Q: The target is a YmaF family protein from Bacillota, possibly one domain of it: MLYTYTRLTTKGADGMNNVNNYGPSHQHKFAGVTSVNLNHSHRYSGFTDPAPSGVPHSHRYYTVTTYDDGHTHIVSGITGTSIELPEGGHYHNFGGESSISGSTPHSHSYKGTTGIS

The starting design is a 68-residue minibinder: QPNRYPSDLLVRQVRKDLREAIREAQRPRPREAARAMLDAYSDEDLRRMTWDEFVAFVKEVLRRINAQ

In silico complex, binder last:
Amino acid sequence: MLYTYTRLTTKGADGMNNVNNYGPSHQHKFAGVTSVNLNHSHRYSGFTDPAPSGVPHSHRYYTVTTYDDGHTHIVSGITGTSIELPEGGHYHNFGGESSISGSTPHSHSYKGTTGIS
Amino acid sequence: QPNRYPSDLLVRQVRKDLREAIREAQRPRPREAARAMLDAYSDEDLRRMTWDEFVAFVKEVLRRINAQ
């Protein structure tokens, strides 16, 4: 059996009412460089929040970029649904717009794929 | 979940990112103010913040080092 039932999402001592085939919680590394906007970009890296494995799922993420051009941005969001690899393991797409920052208020777009977990 | 809190791993990751950003800030007084604000809160203090409070805290630290 590759997965165990978990009582972490069930109620009370009798916690059989939400029996799901969730696998162990896990995280993915993510990193990248934002788009160039106003003649600069930022790097970012971090780990997603945990999510259960063994079923289609997504991860939340939140990180602070490098300080460039006198400021930073926040890169945060929810990944796309897990994409299974033929040889095992999976990854997620992610992307969006950073927080607004800078002396001239602006944001950067970003996109990428997580590491395989 | 309405009572989301930042995880220990996330708190440590974000503190590291904030310290790196503060170190790169060019203006001494804003840099010192941001460092003092960050250092006033332990990892445990940050973990006890609600998600909204944590995000607001991070944004304020970063605002202090924004170049003007």
């Amino acid at each position: 059996m590759l997965y165990t039932y978990t009582r972490l999402t069930t109620k009370g001592a009798d916690g059989m009412n939400n029996v799901n085939n969730y696998g162990p919680s896990h995280q993915h590394k993510f990193a990248g460089v934002t788009s160039v906007n106003l003649n600069h970009s930022h790097r970012y890296s971090g780990f997603t929040d945990p999510a259960p494995s063994g079923v289609p799922h997504s991860h939340r993420y939140y990180t602070v970029t490098t300080y460039d051009d006198g400021h930073t941005h926040i890169v945060s969001g929810i990944t796309g649904t897990s994409i299974e690899l033929p040889e095992g393991g999976h990854y997620h797409n992610f992307g969006g717009e950073s927080s607004i920052s800078g002396s001239t208020p602006h944001s950067h777009s970003y996109k990428g794929t997580t590491g395989i977990s | 979940q309405p009572n989301r809190y930042p995880s220990d791993l996330l708190v440590r990751q974000v503190r590291k990112d904030l310290r790196e950003a503060i170190r790169e800030a060019q203006r001494p007084r804003p840099r010192e103010a941001a460092r003092a604000m960050l250092d006033a809160y332990s990892d445990e203090d940050l973990r006890r913040m609600t998600w909204d409070e944590f995000v607001a805290f991070v944004k304020e630290v970063l605002r202090r080092i924004n170049a003007q």

Where do they meet?

A: The binder lays helices 1 and 4 across target strands bearing Phe47, Tyr62, Thr63, Val64 and Ile74, and reaches target loops bearing Asp49, Tyr67 and His71. All structures and outcomes here are computed predictions about that interface, not measurements. Each design is compared with the baseline, the best sequence so far.

Q: Binder Ile65, in helix 4, rests against target Tyr67 and makes a backbone hydrogen bond to it. What does Ile65Glu do?

A: It brings a large predicted loss, and the binder can no longer be placed reliably. A charged carboxylate is probably a poor substitute for hydrocarbon beside the aromatic ring. Ile65 stays.

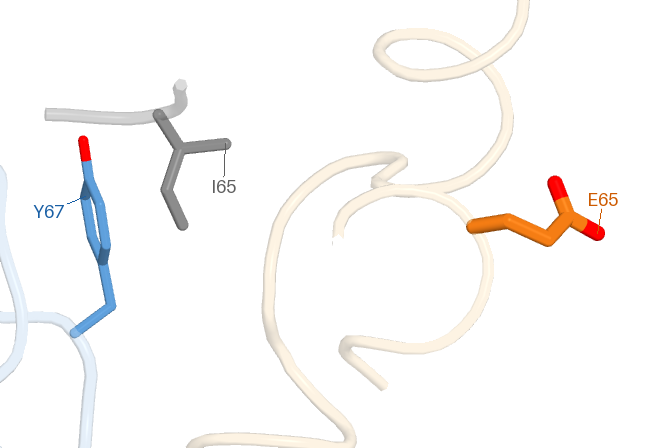
Ile65Glu on the baseline pose near target Tyr67, with the old side chain gray, the new one orange and the target blue. Dashes in these pictures mark polar contacts in a single prediction; the text counts only contacts that most of the models share.

Q: Next door, binder Asn66 lies against target His71. How does Asn66Thr fare?

A: Predicted affinity falls sharply, leaving the binding mode uncertain. Threonine branches close to the backbone and may lack the reach of asparagine's amide, so this swap is dropped.

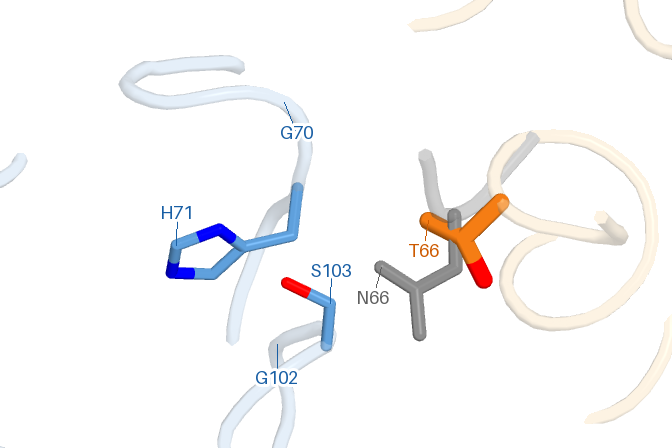
Asn66Thr on the baseline pose, with target Gly70, His71, Gly102 and Ser103.

Q: Ala25, in the binder loop after helix 1, also contacts target Tyr67. What about Ala25Val?

A: It comes out behind in the prediction. Valine still meets Tyr67, but packing shifts elsewhere: binder Leu18 and Phe54 gain contacts, while binder Asp17 and Leu62 lose target Val64, and Leu62 also loses target Thr72. The extra bulk may nudge the helices out of position. Alanine stays.

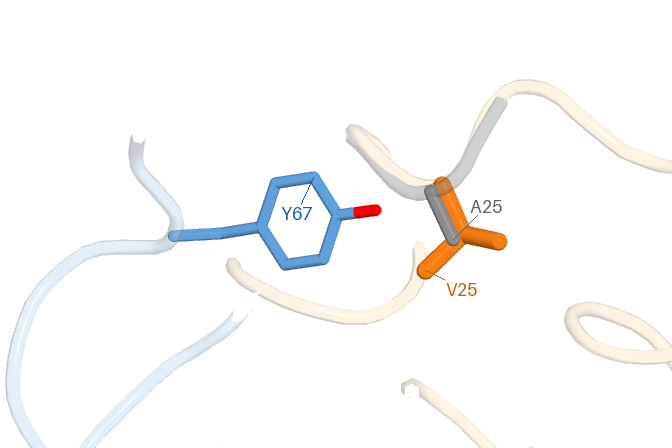
Ala25Val beside target Tyr67.

Q: Binder Glu24, in helix 1, leans on that same tyrosine. What happens with Glu24Leu?

A: The swap is predicted to destabilize the complex greatly, and no dependable arrangement emerges. This position may need a polar tip facing water as well as carbon against the ring. Glu24 is retained.

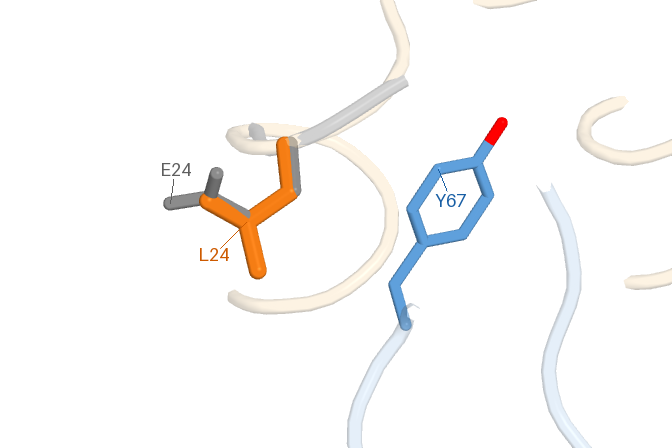
Glu24Leu on the baseline pose, beside target Tyr67.

Q: Val14, in binder helix 1, sits against target Tyr62. And Val14Ala?

A: That is a large predicted loss, with no trustworthy placement. Trimming valine likely removes hydrophobic support for the target ring or the binder's own core. The baseline is unchanged.

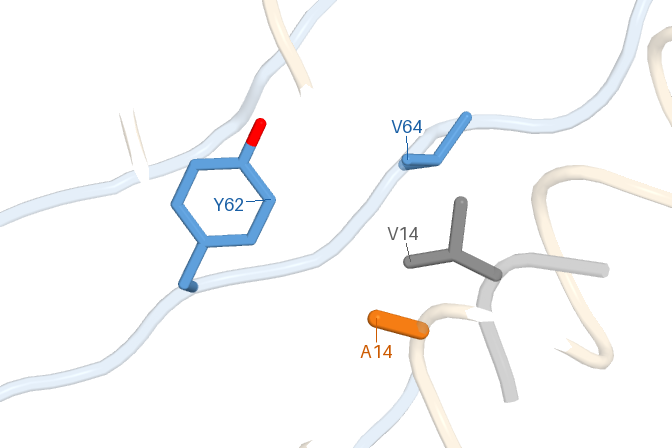
Val14Ala with target Tyr62 and Val64.

Q: A turn along, binder Leu18 only grazes target Val64. What does Leu18Tyr give?

A: The design comes out far behind in the prediction and is set aside. Its contacts are uncertain, but a long, rigid ring may not fit where leucine does.

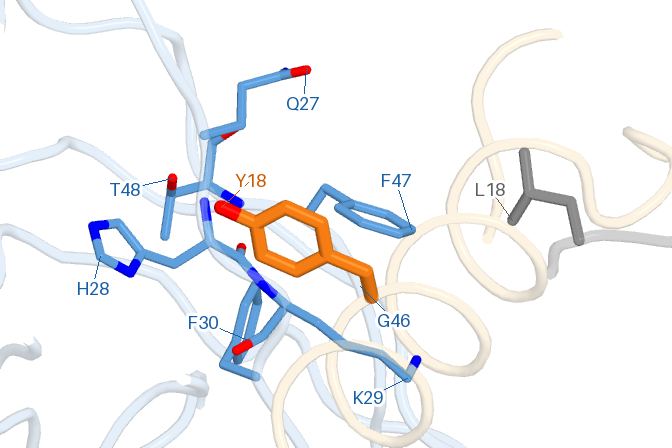
Leu18Tyr on the baseline pose, with target residues including Gln27, Phe30 and Phe47.

Q: Binder Val58, in helix 4, lightly brushes target Tyr62, Val64 and Ile74. How about Val58Tyr?

A: Predicted affinity drops steeply, and the partners find no convincing fit. Light contact need not mean spare room, and tyrosine probably crowds this hydrophobic patch. Valine remains.

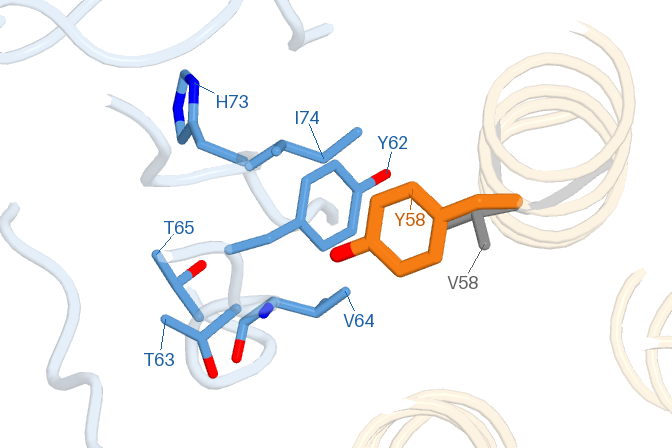
Val58Tyr on the baseline pose, with target residues including Tyr62, Val64 and Ile74.

Q: Back at binder Ala25, against target Tyr67, what does Ala25Trp do?

A: It gives a large predicted loss, with the binder's position unresolved. Valine is unfavorable here and tryptophan more so, which suggests a tight limit on size. Ala25 stays.

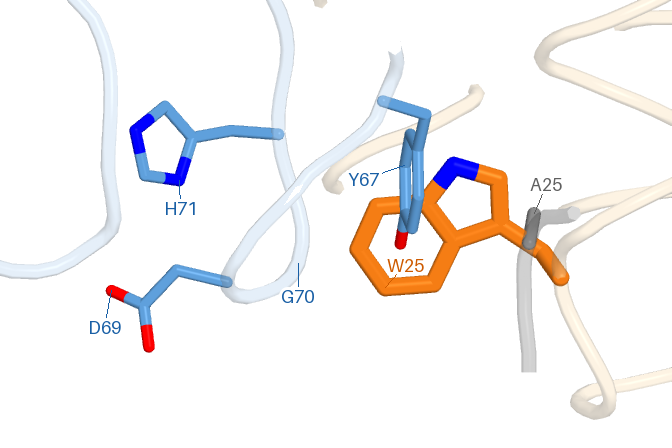
Ala25Trp on the baseline pose, with target Tyr67, Asp69, Gly70 and His71.

Q: Binder Leu9, early in helix 1, skims target Gln27 and Phe47. What follows from Leu9Glu?

A: Strong destabilization is predicted, without a reliable model of the complex. Putting a charge beside Phe47 may cost water contacts that nothing replaces. Leucine is kept.

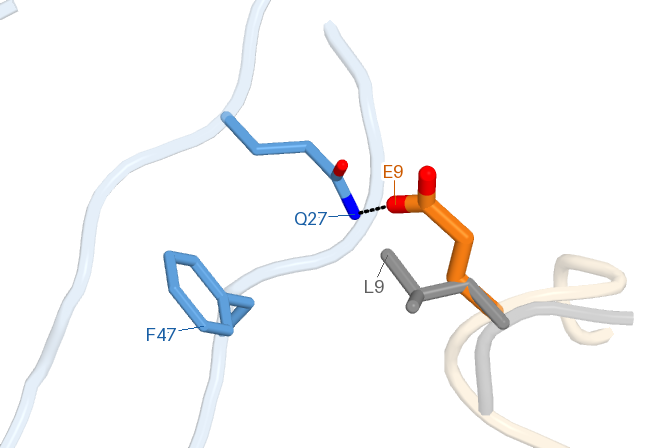
Leu9Glu with target Gln27 and Phe47.

Q: Ala21, in binder helix 1, nestles against target Tyr67. How does Ala21Gln compare?

A: It lands far behind in the prediction, and its docking is unclear. Alanine may let the helix approach more closely than glutamine allows. The starting design is still the baseline.

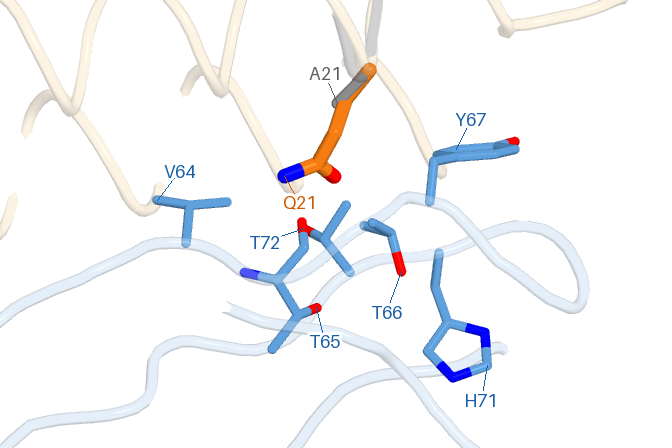
Ala21Gln on the baseline pose, with target residues including Val64, Tyr67 and Thr72.

Q: Binder Asp17, in helix 1, hydrogen-bonds to target Thr63 and touches target Val64. What about Asp17Glu?

A: Predicted affinity rises, and this becomes the baseline. Glutamate makes only glancing contact with target Ser45, Thr63 and Val64. Binder Leu18 now settles against Val64, while binder Ala21 loses target Tyr67. These contacts do not clearly explain the gain, though the longer side chain might let the charge sit nearer water.

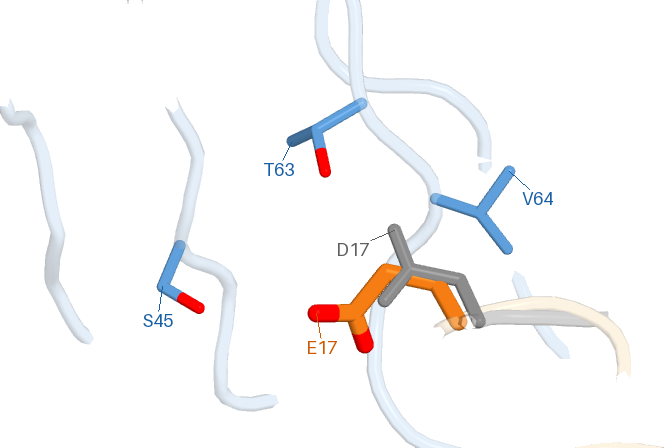
Asp17Glu with target Ser45, Thr63 and Val64.

Q: In this baseline, Ala67 in the binder's tail has no steady target contact. What does Ala67Tyr change?

A: The prediction is about level, so alanine stays. The new tyrosine lies against target Gly70, with a hydrogen bond between their backbones, but binder Leu62 loses target Ile74. The changes may offset each other.

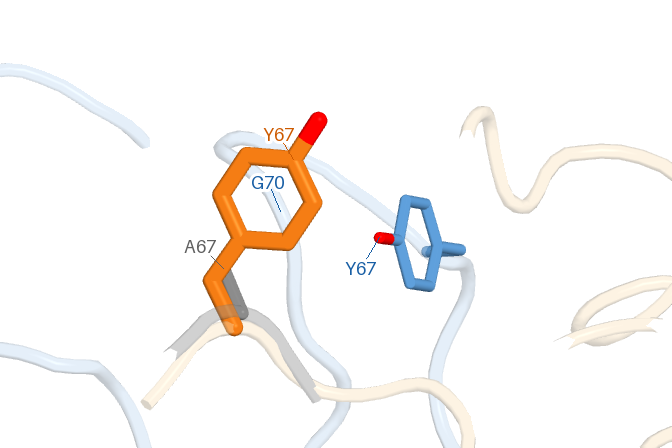
The binder's Ala67Tyr swap with target Tyr67 and Gly70.

Q: Binder Val58 now rests on target Tyr62. How does Val58Arg do?

A: A heavy predicted loss rules it out, and no clear binding geometry appears. Arginine and tyrosine both fare badly here, so excess size is the simplest shared explanation, perhaps compounded by burying a polar group.

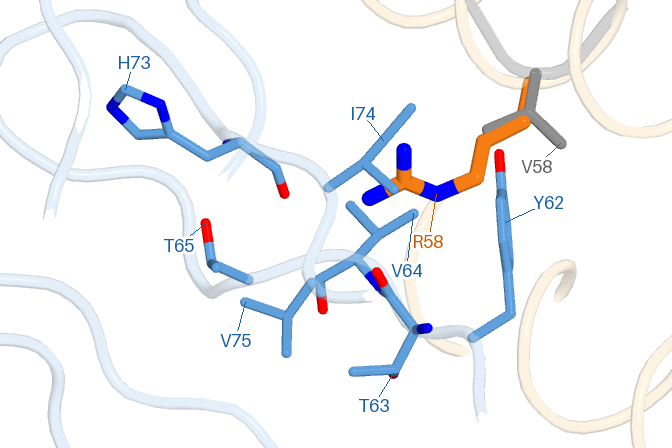
Val58Arg on the baseline pose, with target residues including Tyr62, Val64 and Ile74.

Q: Binder Glu17 is only loosely in touch with target Ser45, Thr63 and Val64. What happens with Glu17Asn?

A: This design comes out far ahead in the prediction and becomes the baseline. Asparagine hydrogen-bonds to Thr63 and to the backbone of Ser45 and Val64. Its neutral amide both donates and accepts hydrogen bonds, which probably suits these strands better than either acid does.

The binder's N-terminal end also rearranges. Its Asn3 gains a backbone hydrogen bond to target Arg60, and its Ser7 bonds to target Gln27 and Asp49. Binder Arg4 loses a salt bridge with Asp49 but escapes the like charge of Arg60, and binder Leu10 leaves target Tyr62.

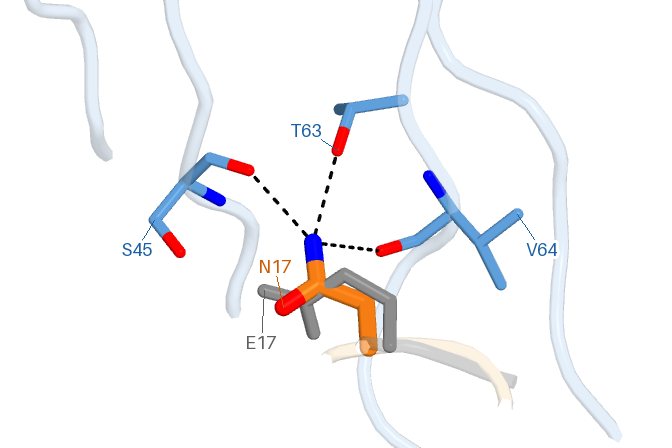
Glu17Asn with target Ser45, Thr63 and Val64.

Q: Binder Gln26, in the loop after helix 1, just reaches target Tyr67. And Gln26Asp?

A: Predicted affinity holds roughly steady, and glutamine stays. Aspartate lies against Tyr67 and hydrogen-bonds to it through both side chain and backbone, but binder Asn17 loses its bond to target Val64. Bonds gained at the edge may merely repay that loss.

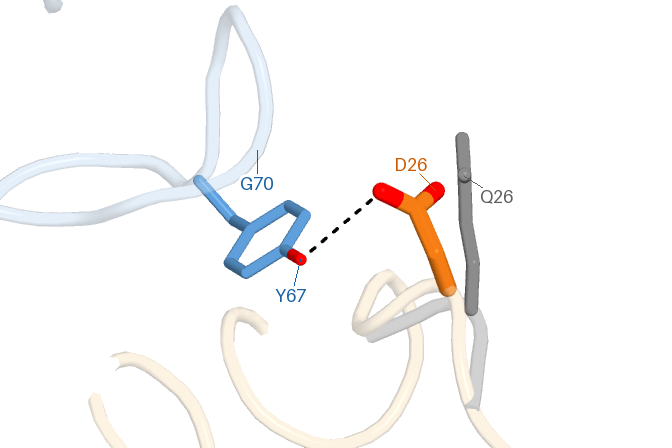
Gln26Asp with target Tyr67 and Gly70.

Q: Asn3, in the binder's opening loop, hydrogen-bonds to target Asp49 and the backbone of target Pro50, while its own backbone bonds to target Arg60. What does Asn3Glu do?

A: There is little predicted difference, so the baseline stands. Glutamate keeps only the backbone bond to Arg60, suggesting that asparagine's side-chain bonds add little, or that an acid near Arg60 compensates.

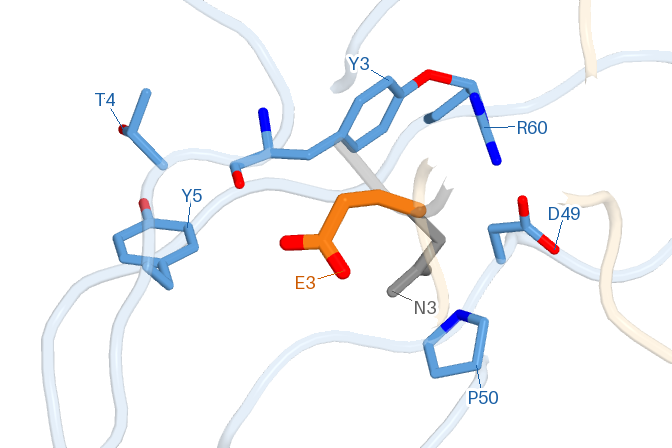
Asn3Glu with target residues including Asp49, Pro50 and Arg60.

Q: Binder Leu62, in helix 4, presses against target Val64 and Ile74. How does Leu62Val fare?

A: It is predicted to stabilize the complex and is carried forward. Valine keeps both partners and adds target Thr72. Binder Gln26 now engages target Tyr67 and binder Asn3 settles against target Asp49, although binder Val14 and Lys59 lose target Tyr62 and Ile74, respectively. A shorter hydrophobic side chain may seat the helix more snugly.

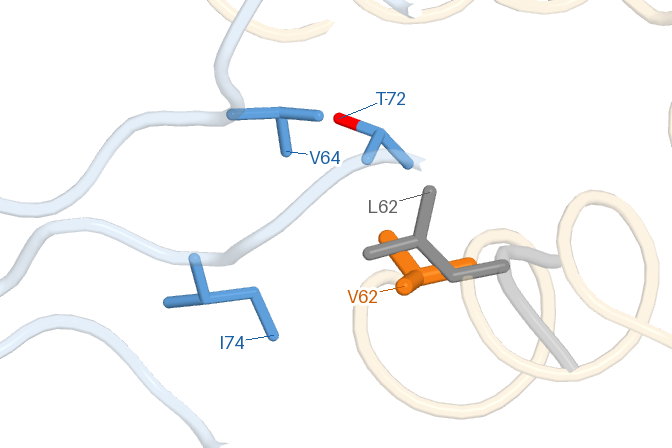
Leu62Val with target Val64, Thr72 and Ile74.

Q: Binder Val55, also in helix 4, contacts target Tyr62. What about Val55Leu?

A: The prediction is essentially a tie, and valine remains. Leucine still meets Tyr62, now joined by binder Phe54. Binder Trp51 touches and hydrogen-bonds to target Asp49, while binder Asn3 loses its packing there and its bond to target Arg60. The interface seems to trade contacts without net benefit.

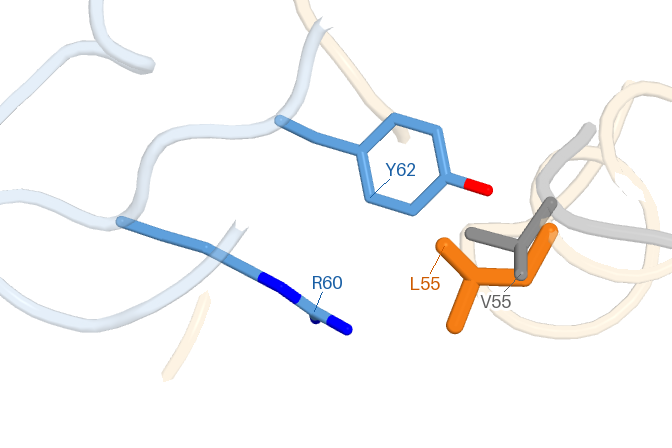
Val55Leu with target Arg60 and Tyr62.

Q: Which design is best overall?

A: The one carrying Asp17Asn, reached by way of glutamate, and Leu62Val. It shows a large predicted gain over the start, with a confidently modelled interface.

Its sequence is: QPNRYPSDLLVRQVRKNLREAIREAQRPRPREAARAMLDAYSDEDLRRMTWDEFVAFVKEVVRRINAQ

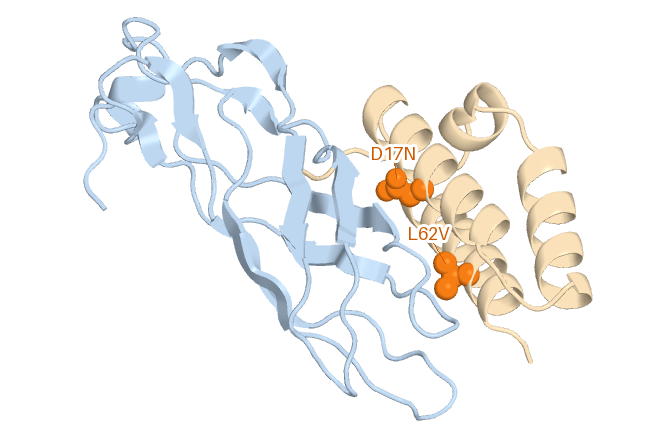
The whole final complex, with the target pale blue, the binder pale orange, and the Asp17Asn and Leu62Val side chains as orange spheres.

Q: What does this target want from a binder?

A: The predictions favor a neutral amide at binder position 17, hydrogen-bonding to target Ser45, Thr63 and Val64, and a compact hydrophobic residue at binder position 62, against target Val64, Thr72 and Ile74. Around them, binder Trp51, Val55 and Val58 cover target Tyr62, binder Leu9 meets target Phe47, and binder Leu18 meets target Val64. Target Tyr67 is flanked by binder Glu24, Ala25, Gln26 and Ile65, while binder Asn66 touches target His71 and hydrogen-bonds to target Thr72 and Ser101.

On the binder, the predictions argue against larger side chains at 21, 25 and 58, tyrosine at 18, and acids at 9 and 65. They also prefer valine to alanine at 14, glutamate to leucine at 24, and asparagine to threonine at 66. The swaps at 3, 26, 55 and 67 are tolerated without predicted gain, so extra contacts appear to matter less than the right size and polarity at the center of the site.